# Substitutions in a minibinder against ClpS

The target is ClpS, a bacterial adapter protein that delivers substrates to the ATP-dependent Clp protease. The site is a mostly helical surface that mixes nonpolar side chains with acidic and other polar ones.

Target sequence: MSKDIINIEREKQLDKQRQKTSPPPMYKVMLNNDDYTPMDFVVEILATFFAMDIEKANQIMLTIHYQGKAVCGIYSAEIAETKVMQVNQYARKHQHPLMCSMEPAQ

Starting binder, a helical design of 67 residues: GPPPISEEELEEQVRKFKKEFPDLSPEQLRKIFLKQSHKFAEKFGSASPDETTEETSERKAKEILKD

Co-folded model of the target and the binder:
Amino acid sequence: MSKDIINIEREKQLDKQRQKTSPPPMYKVMLNNDDYTPMDFVVEILATFFAMDIEKANQIMLTIHYQGKAVCGIYSAEIAETKVMQVNQYARKHQHPLMCSMEPAQ
Amino acid sequence: GPPPISEEELEEQVRKFKKEFPDLSPEQLRKIFLKQSHKFAEKFGSASPDETTEETSERKAKEILKD
Repeated sequence: MSKDIINIEREKQLDKQRQKTSPPPMYKVMLNNDDYTPMDFVVEILATFFAMDIEKANQIMLTIHYQGKAVCGIYSAEIAETKVMQVNQYARKHQHPLMCSMEPAQ
Repeated sequence: GPPPISEEELEEQVRKFKKEFPDLSPEQLRKIFLKQSHKFAEKFGSASPDETTEETSERKAKEILKD
């Protein structure tokens, strides 16, 4: 068997293994701009639920405000669902319309 | 006590963010960062040097969920 045939078979074997053991799908968790949620509340959300330091939180907060939305983190489905639920519940408890959502990363 | 952000850190943040948000004046950026730095220190100001930002975030999130 030639080296080219052996290499082709190895590539086919690796592709099958990757397909069978591919990593779980990941999700972007996003915050959306609105006209009512204060900037300092958004920074609190980013620091509390997304583990951002002040510099990153300010960057993402301004991106949300001026560009309409931003990705706040990428997580597995279960973690992303938990983040979305926690953030939305906290925002509503404080009477803010801030909307957290998730979408597939790819 | 000491201010939550040093003058050097503030000027660096203003310079960086002016590039990303050119429609905001340096004065507006300083005002935003000073306010946010003060508010952040009130909520997270006792973060231990031994505790990472992620550990602080997880502790605060658990604290909020108890309510």

Every structure and binding outcome described here comes from computation, not from experiment. Each mutant is made from the current lead, the best binder so far, and is compared with it. The starting design is the first lead, and all substitutions are in the binder.

## K16N, Q36H and L65Y

What happens when K16N, Q36H and L65Y alter one position in each helix?

Prediction: The combination is expected to reduce affinity. In the lead, binder K16 forms a salt bridge with target E55, Q36 lies against target D40, V43 and N58, and L65 meets target Q86. Losing the lysine's charge may contribute, but the mutant cannot be placed reliably on ClpS.

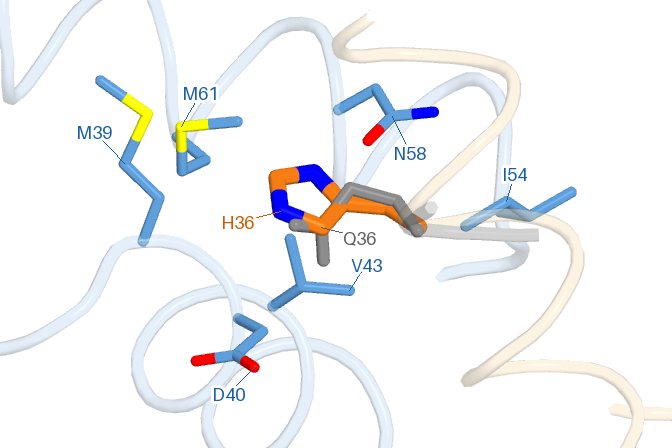
Q36H near target D40, V43 and N58, with the old side chain gray, the new one orange and target residues blue. Throughout, dashed lines are the polar contacts of just the one model drawn; the text follows the consensus of the predictions, so the two can differ.

## F21M, K35N and Q36E

How does the binder fare with F21M, K35N and Q36E?

Prediction: Predicted binding is much weaker. Binder loop residue F21 rests on target L62 and T63, while K35 has no consistent partner. The new contacts are uncertain, though removing an aromatic ring and putting an acid near target D40 could both be costly.

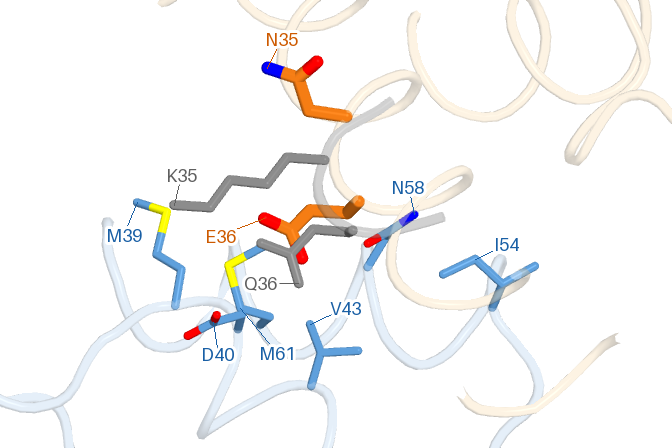
Q36E and K35N, shown with target D40, V43 and N58.

## K39H, T53Y and L65T

What is the effect of K39H, T53Y and L65T?

Prediction: They are predicted to destabilize the complex. Binder K39 pairs with target D40, T53 touches target A51, and L65 touches target Q86. Mostly neutral histidine would be a poor replacement in a salt bridge, but there is no dependable model of the mutant complex to check this.

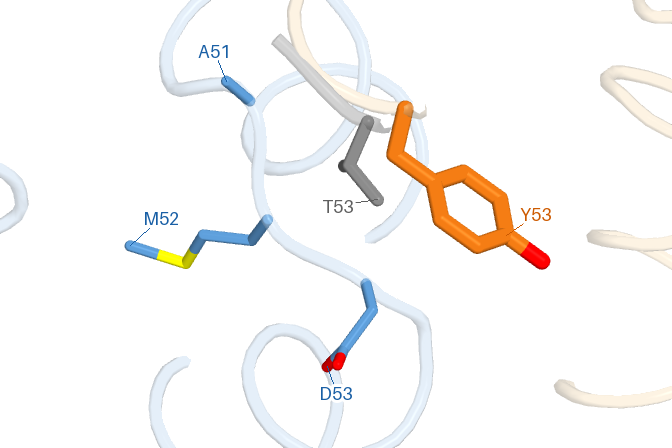
T53Y beside target A51, M52 and D53.

## K35R, S57F and K60M

Do K35R, S57F and K60M help or hurt?

Prediction: This set is expected to reduce affinity sharply. Binder S57, in helix 3, hydrogen bonds to the target backbone at A47, T48 and A51, whereas both lysines make little or no contact. Phenylalanine lacks the hydroxyl and may be too bulky here, although the resulting arrangement is unresolved.

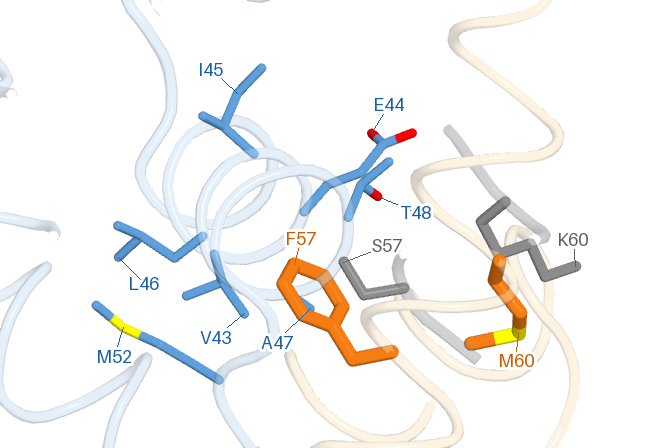
S57F and K60M near target A47 and T48, with the mutant overlaid on the lead's pose.

## E20T, K35N and F44N

What follows from E20T, K35N and F44N?

Prediction: The complex is predicted to be greatly destabilized. Binder E20 hydrogen bonds to target Q59, and F44 covers target A47 and T48. Shorter polar replacements might reach neither patch, but the mutant's position is too uncertain to tell.

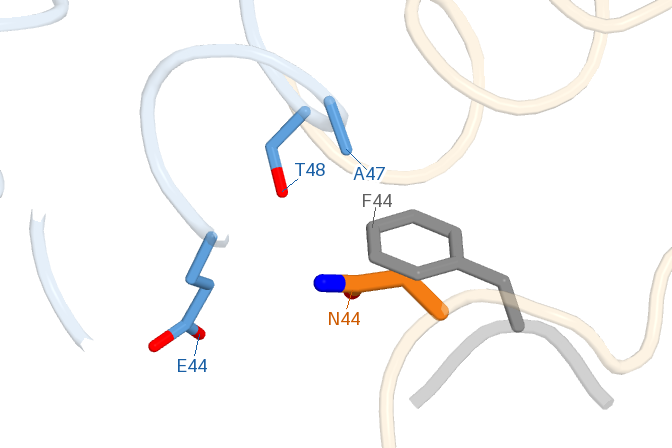
F44N with target E44, A47 and T48.

## Q36N

What does Q36N alone do in helix 2?

Prediction: It is expected to enhance affinity greatly, and this mutant becomes the current lead. Asparagine keeps the amide on a side chain one carbon shorter. It still sits against target D40 and V43, and now hydrogen bonds to target N58, which glutamine only touches. Elsewhere, binder L24 gains contact with target L62, and binder I32 with target M39. A better placed amide and a closer nonpolar fit plausibly account for the gain.

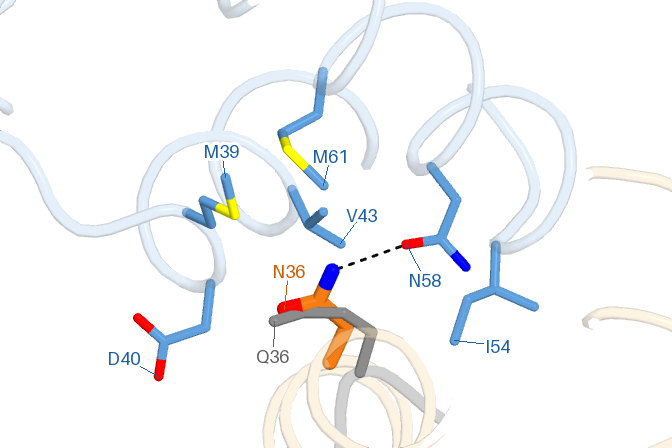
Q36N among target M39, D40, V43 and N58.

## L24I and N36Q

What if L24I accompanies the reversal N36Q?

Prediction: Predicted binding is far weaker. Binder Q36 gives up the hydrogen bond to target N58. In the loop, I24 keeps target Y66 but loses target L62, and binder F17 also parts from target E55. Undoing the previous gain is a likely cause, though it is not isolated here.

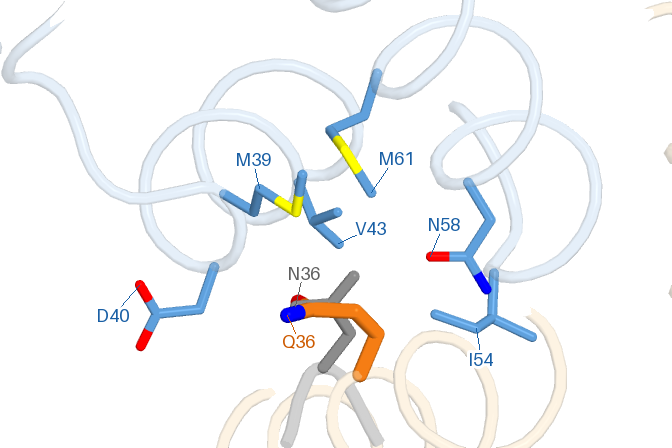
N36Q with target D40, V43 and N58.

## I32E

How does helix 2 respond to I32E?

Prediction: This single substitution is predicted to destabilize the complex severely. Binder I32 makes a nonpolar contact with target M39. The glutamate's contacts are unknown, but a negative charge probably suits neither that methionine nor the adjacent target D40.

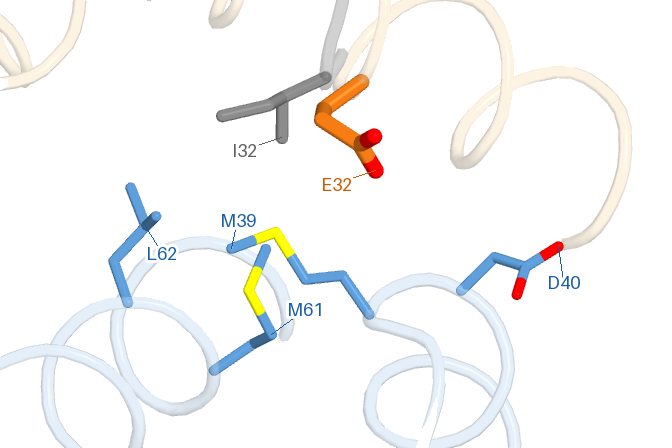
I32E near target M39, D40, M61 and L62.

## N36Q, I64V and D67Q

Where do N36Q, I64V and D67Q leave the binder?

Prediction: Affinity is expected to be much reduced. The hydrogen bond from position 36 to target N58 disappears again, and the smaller V64 retains target Y90 but no longer reaches target T48. Binder residue 67 goes from grazing target K93 to a backbone hydrogen bond with it, apparently too little to compensate.

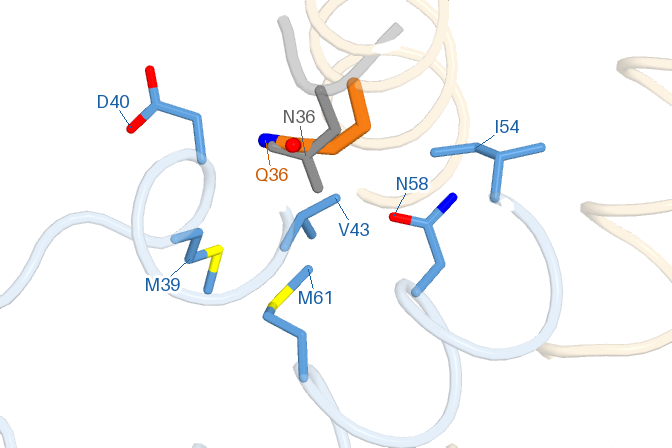
N36Q beside target V43, N58 and M61.

## F33Y and A61L

What comes of enlarging two side chains with F33Y and A61L?

Prediction: The pair gives much weaker predicted binding. Binder F33 lies against target N58, and A61 against target F49. An added hydroxyl or a bulkier leucine could disturb the fit, but without a trustworthy structure the cause stays open.

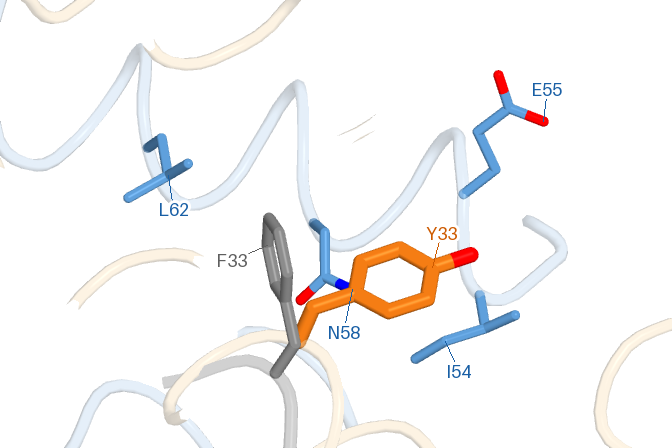
F33Y with target I54, E55, N58 and L62.

## N36M, F44Q and D67Q

How do N36M, F44Q and D67Q compare with the lead?

Prediction: They are predicted to destabilize the complex markedly. Binder M36 spreads over target M39, D40, V43, N58 and M61 but loses the hydrogen bond. Q44 only brushes target A47 and T48, which phenylalanine covers, and residue 67 stays marginal. Binder Q13 gains a hydrogen bond to target E55, while I32 loses target M39. The wider reach of methionine seems unable to offset the losses.

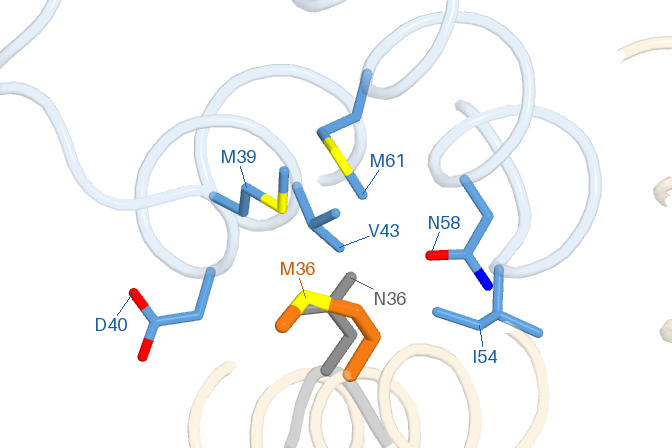
N36M among target M39, D40, V43, N58 and M61.

## F33N

What does F33N do by itself?

Prediction: It is expected to reduce affinity substantially. The binder ring that lies on target N58 gives way to a small amide, and no reliable bound arrangement emerges. Position 33 may need nonpolar bulk, either for the interface or for the binder's own fold.

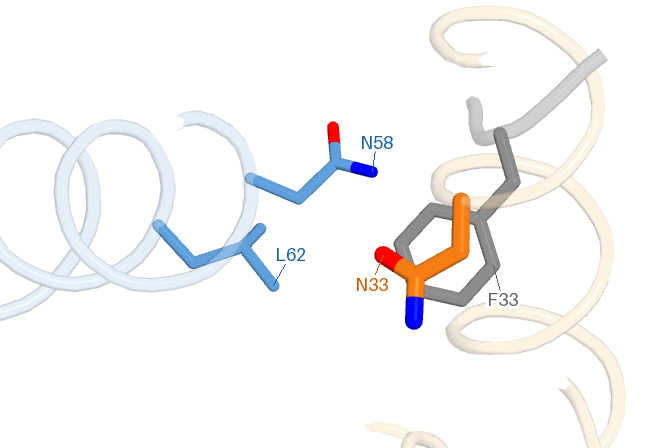
F33N next to target N58 and L62.

## L29R, F44Y and K60F

What about L29R, F44Y and K60F together?

Prediction: Predicted binding is weaker by a wide margin. Binder L29 and K60 only skim target L62 and T48, respectively, while F44 rests on target A47 and T48. A charge near the target leucine or a hydroxyl on the ring might be unfavorable, but the new contacts cannot be assigned.

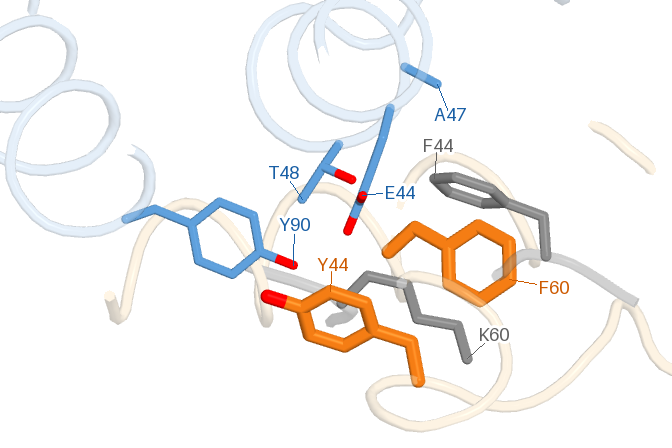
F44Y and K60F with target E44, A47, T48 and Y90, the mutant superimposed on the lead's pose.

## L24I, S37A and A61R

How does a mutant carrying L24I, S37A and A61R perform?

Prediction: The trio is predicted to stabilize the complex, and all three pass into the current lead. Binder I24 keeps target Y66 and loses target L62, while A37, like the serine, hardly meets target I54. Position 61 trades target F49 for T48 and brings its new positive charge near target K83. Binder S57 also loses hydrogen bonds to the backbone of target A47 and T48. These contacts do not explain the improvement, and no single substitution can take the credit.

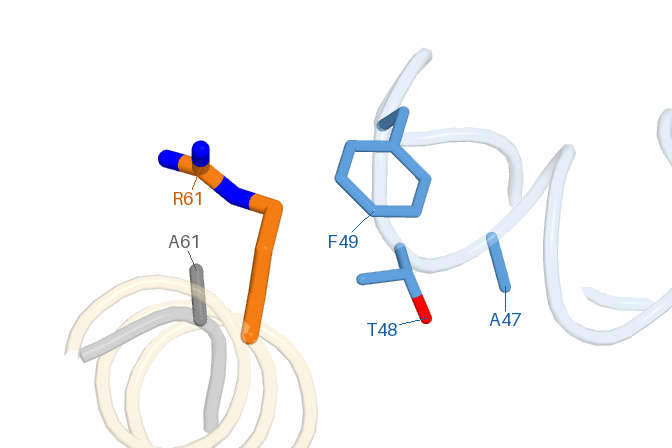
A61R near target A47, T48 and F49, with the previous binder overlaid on the new pose.

## F17L and K43T

What changes with F17L and K43T?

Prediction: They are expected to reduce affinity. In helix 1, L17 holds on to target Q59 and L62 but lacks the ring's contacts with target E55 and N58. Binder T43 still touches target E44, without lysine's salt bridge. Other contacts shift in both directions, but these direct losses offer a plausible explanation.

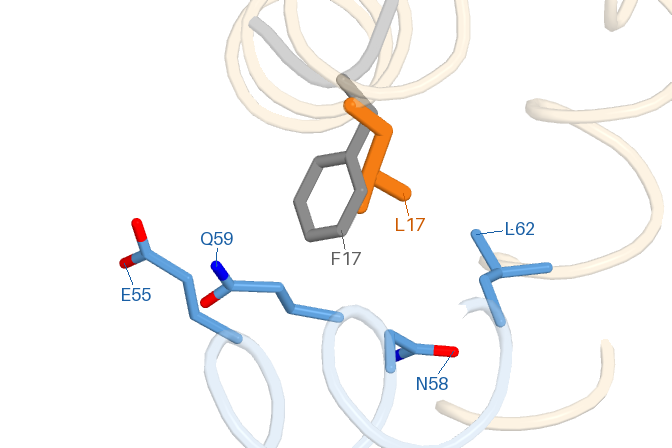
F17L with target E55, N58, Q59 and L62.

## F33L and N36Q

What results from pairing F33L with N36Q?

Prediction: Predicted binding is stronger, and both substitutions join the current lead. Binder L33 keeps target N58 and releases target L62, which binder I32 now touches. Q36 loses target V43 and the hydrogen bond to N58, but lies against target M39, D40, N58 and M61. Binder F44 shifts from target T48 toward E44, and binder K39 loses a salt bridge to that glutamate.

Glutamine ranks well below asparagine in the earlier designs with F33. A smaller neighbor one helical turn away may let it settle differently, although the lead has also changed at other positions.

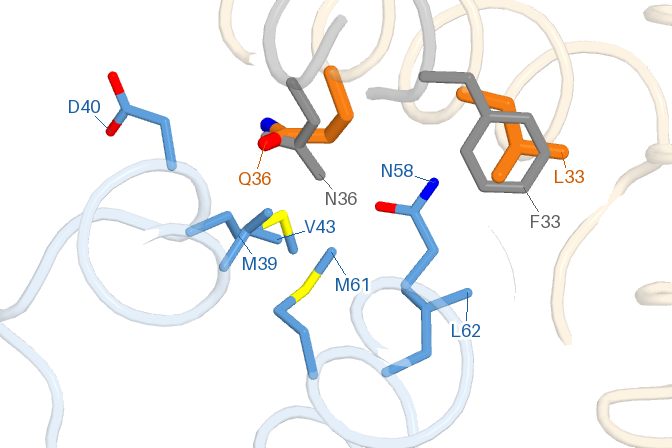
N36Q and F33L among target M39, D40, N58, M61 and L62.

## Q13H, E20Q and Q36H

How do Q13H, E20Q and Q36H affect the complex?

Prediction: They are predicted to destabilize it greatly. Binder residue 13 stays against target E55, but Q20 loses the hydrogen bond to target Q59 and scarcely reaches it. H36 hydrogen bonds to target N58 and exchanges target M61 for V43. Among other shifts, binder K39 gains a salt bridge with target D40, while binder I32 and L65 lose target L62 and F49, respectively. A bond to target N58 appears insufficient when other contacts give way.

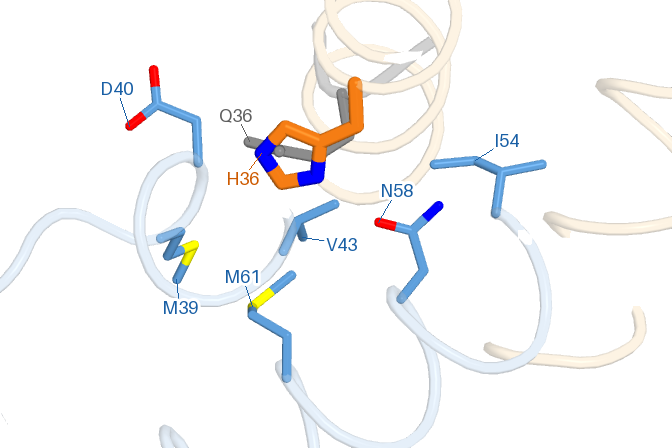
Q36H with target M39, D40, V43 and N58.

## Which design ranks highest?

The best is the mutant made with F33L and N36Q, whose predicted binding is far stronger than that of the start and whose interface is modelled with confidence. It differs from the start by L24I, F33L, S37A and A61R, since position 36 is glutamine again. In this model, binder R61 lies against target A47 and T48 and hydrogen bonds to the A47 backbone.

Final sequence: GPPPISEEELEEQVRKFKKEFPDISPEQLRKILLKQAHKFAEKFGSASPDETTEETSERKRKEILKD

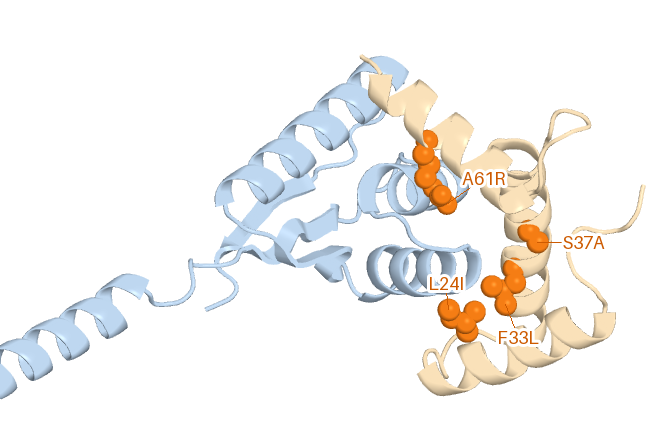
The whole final complex, with ClpS pale blue, the binder pale orange and side chains that differ from the start as orange spheres.

## What does ClpS want from a binder?

The predictions favor nonpolar cover over the target's helices. Binder F17, F21 and I24 cover the stretch around target L62, T63 and Y66, F40 and F44 meet around target A47, and I64 and L65 reach target Y90 and F49. Single substitutions argue most clearly for hydrophobic residues at binder positions 32 and 33, facing target M39 and N58.

At binder position 36 they favor a neutral amide, with a length that seems to depend on its surroundings: asparagine alongside F33, glutamine in the best design alongside L33. That design also keeps binder K16, K39 and K43 against the acidic target residues E55, D40 and E44, and binder E20 hydrogen bonded to target Q59.

The predictions disfavor an acid at binder position 32 and a small polar residue at 33. More tentatively, because the evidence comes from combined substitutions, they disfavor replacing the binder's phenylalanines at 17, 21 and 44, removing its interfacial charges, or putting a large ring at 57.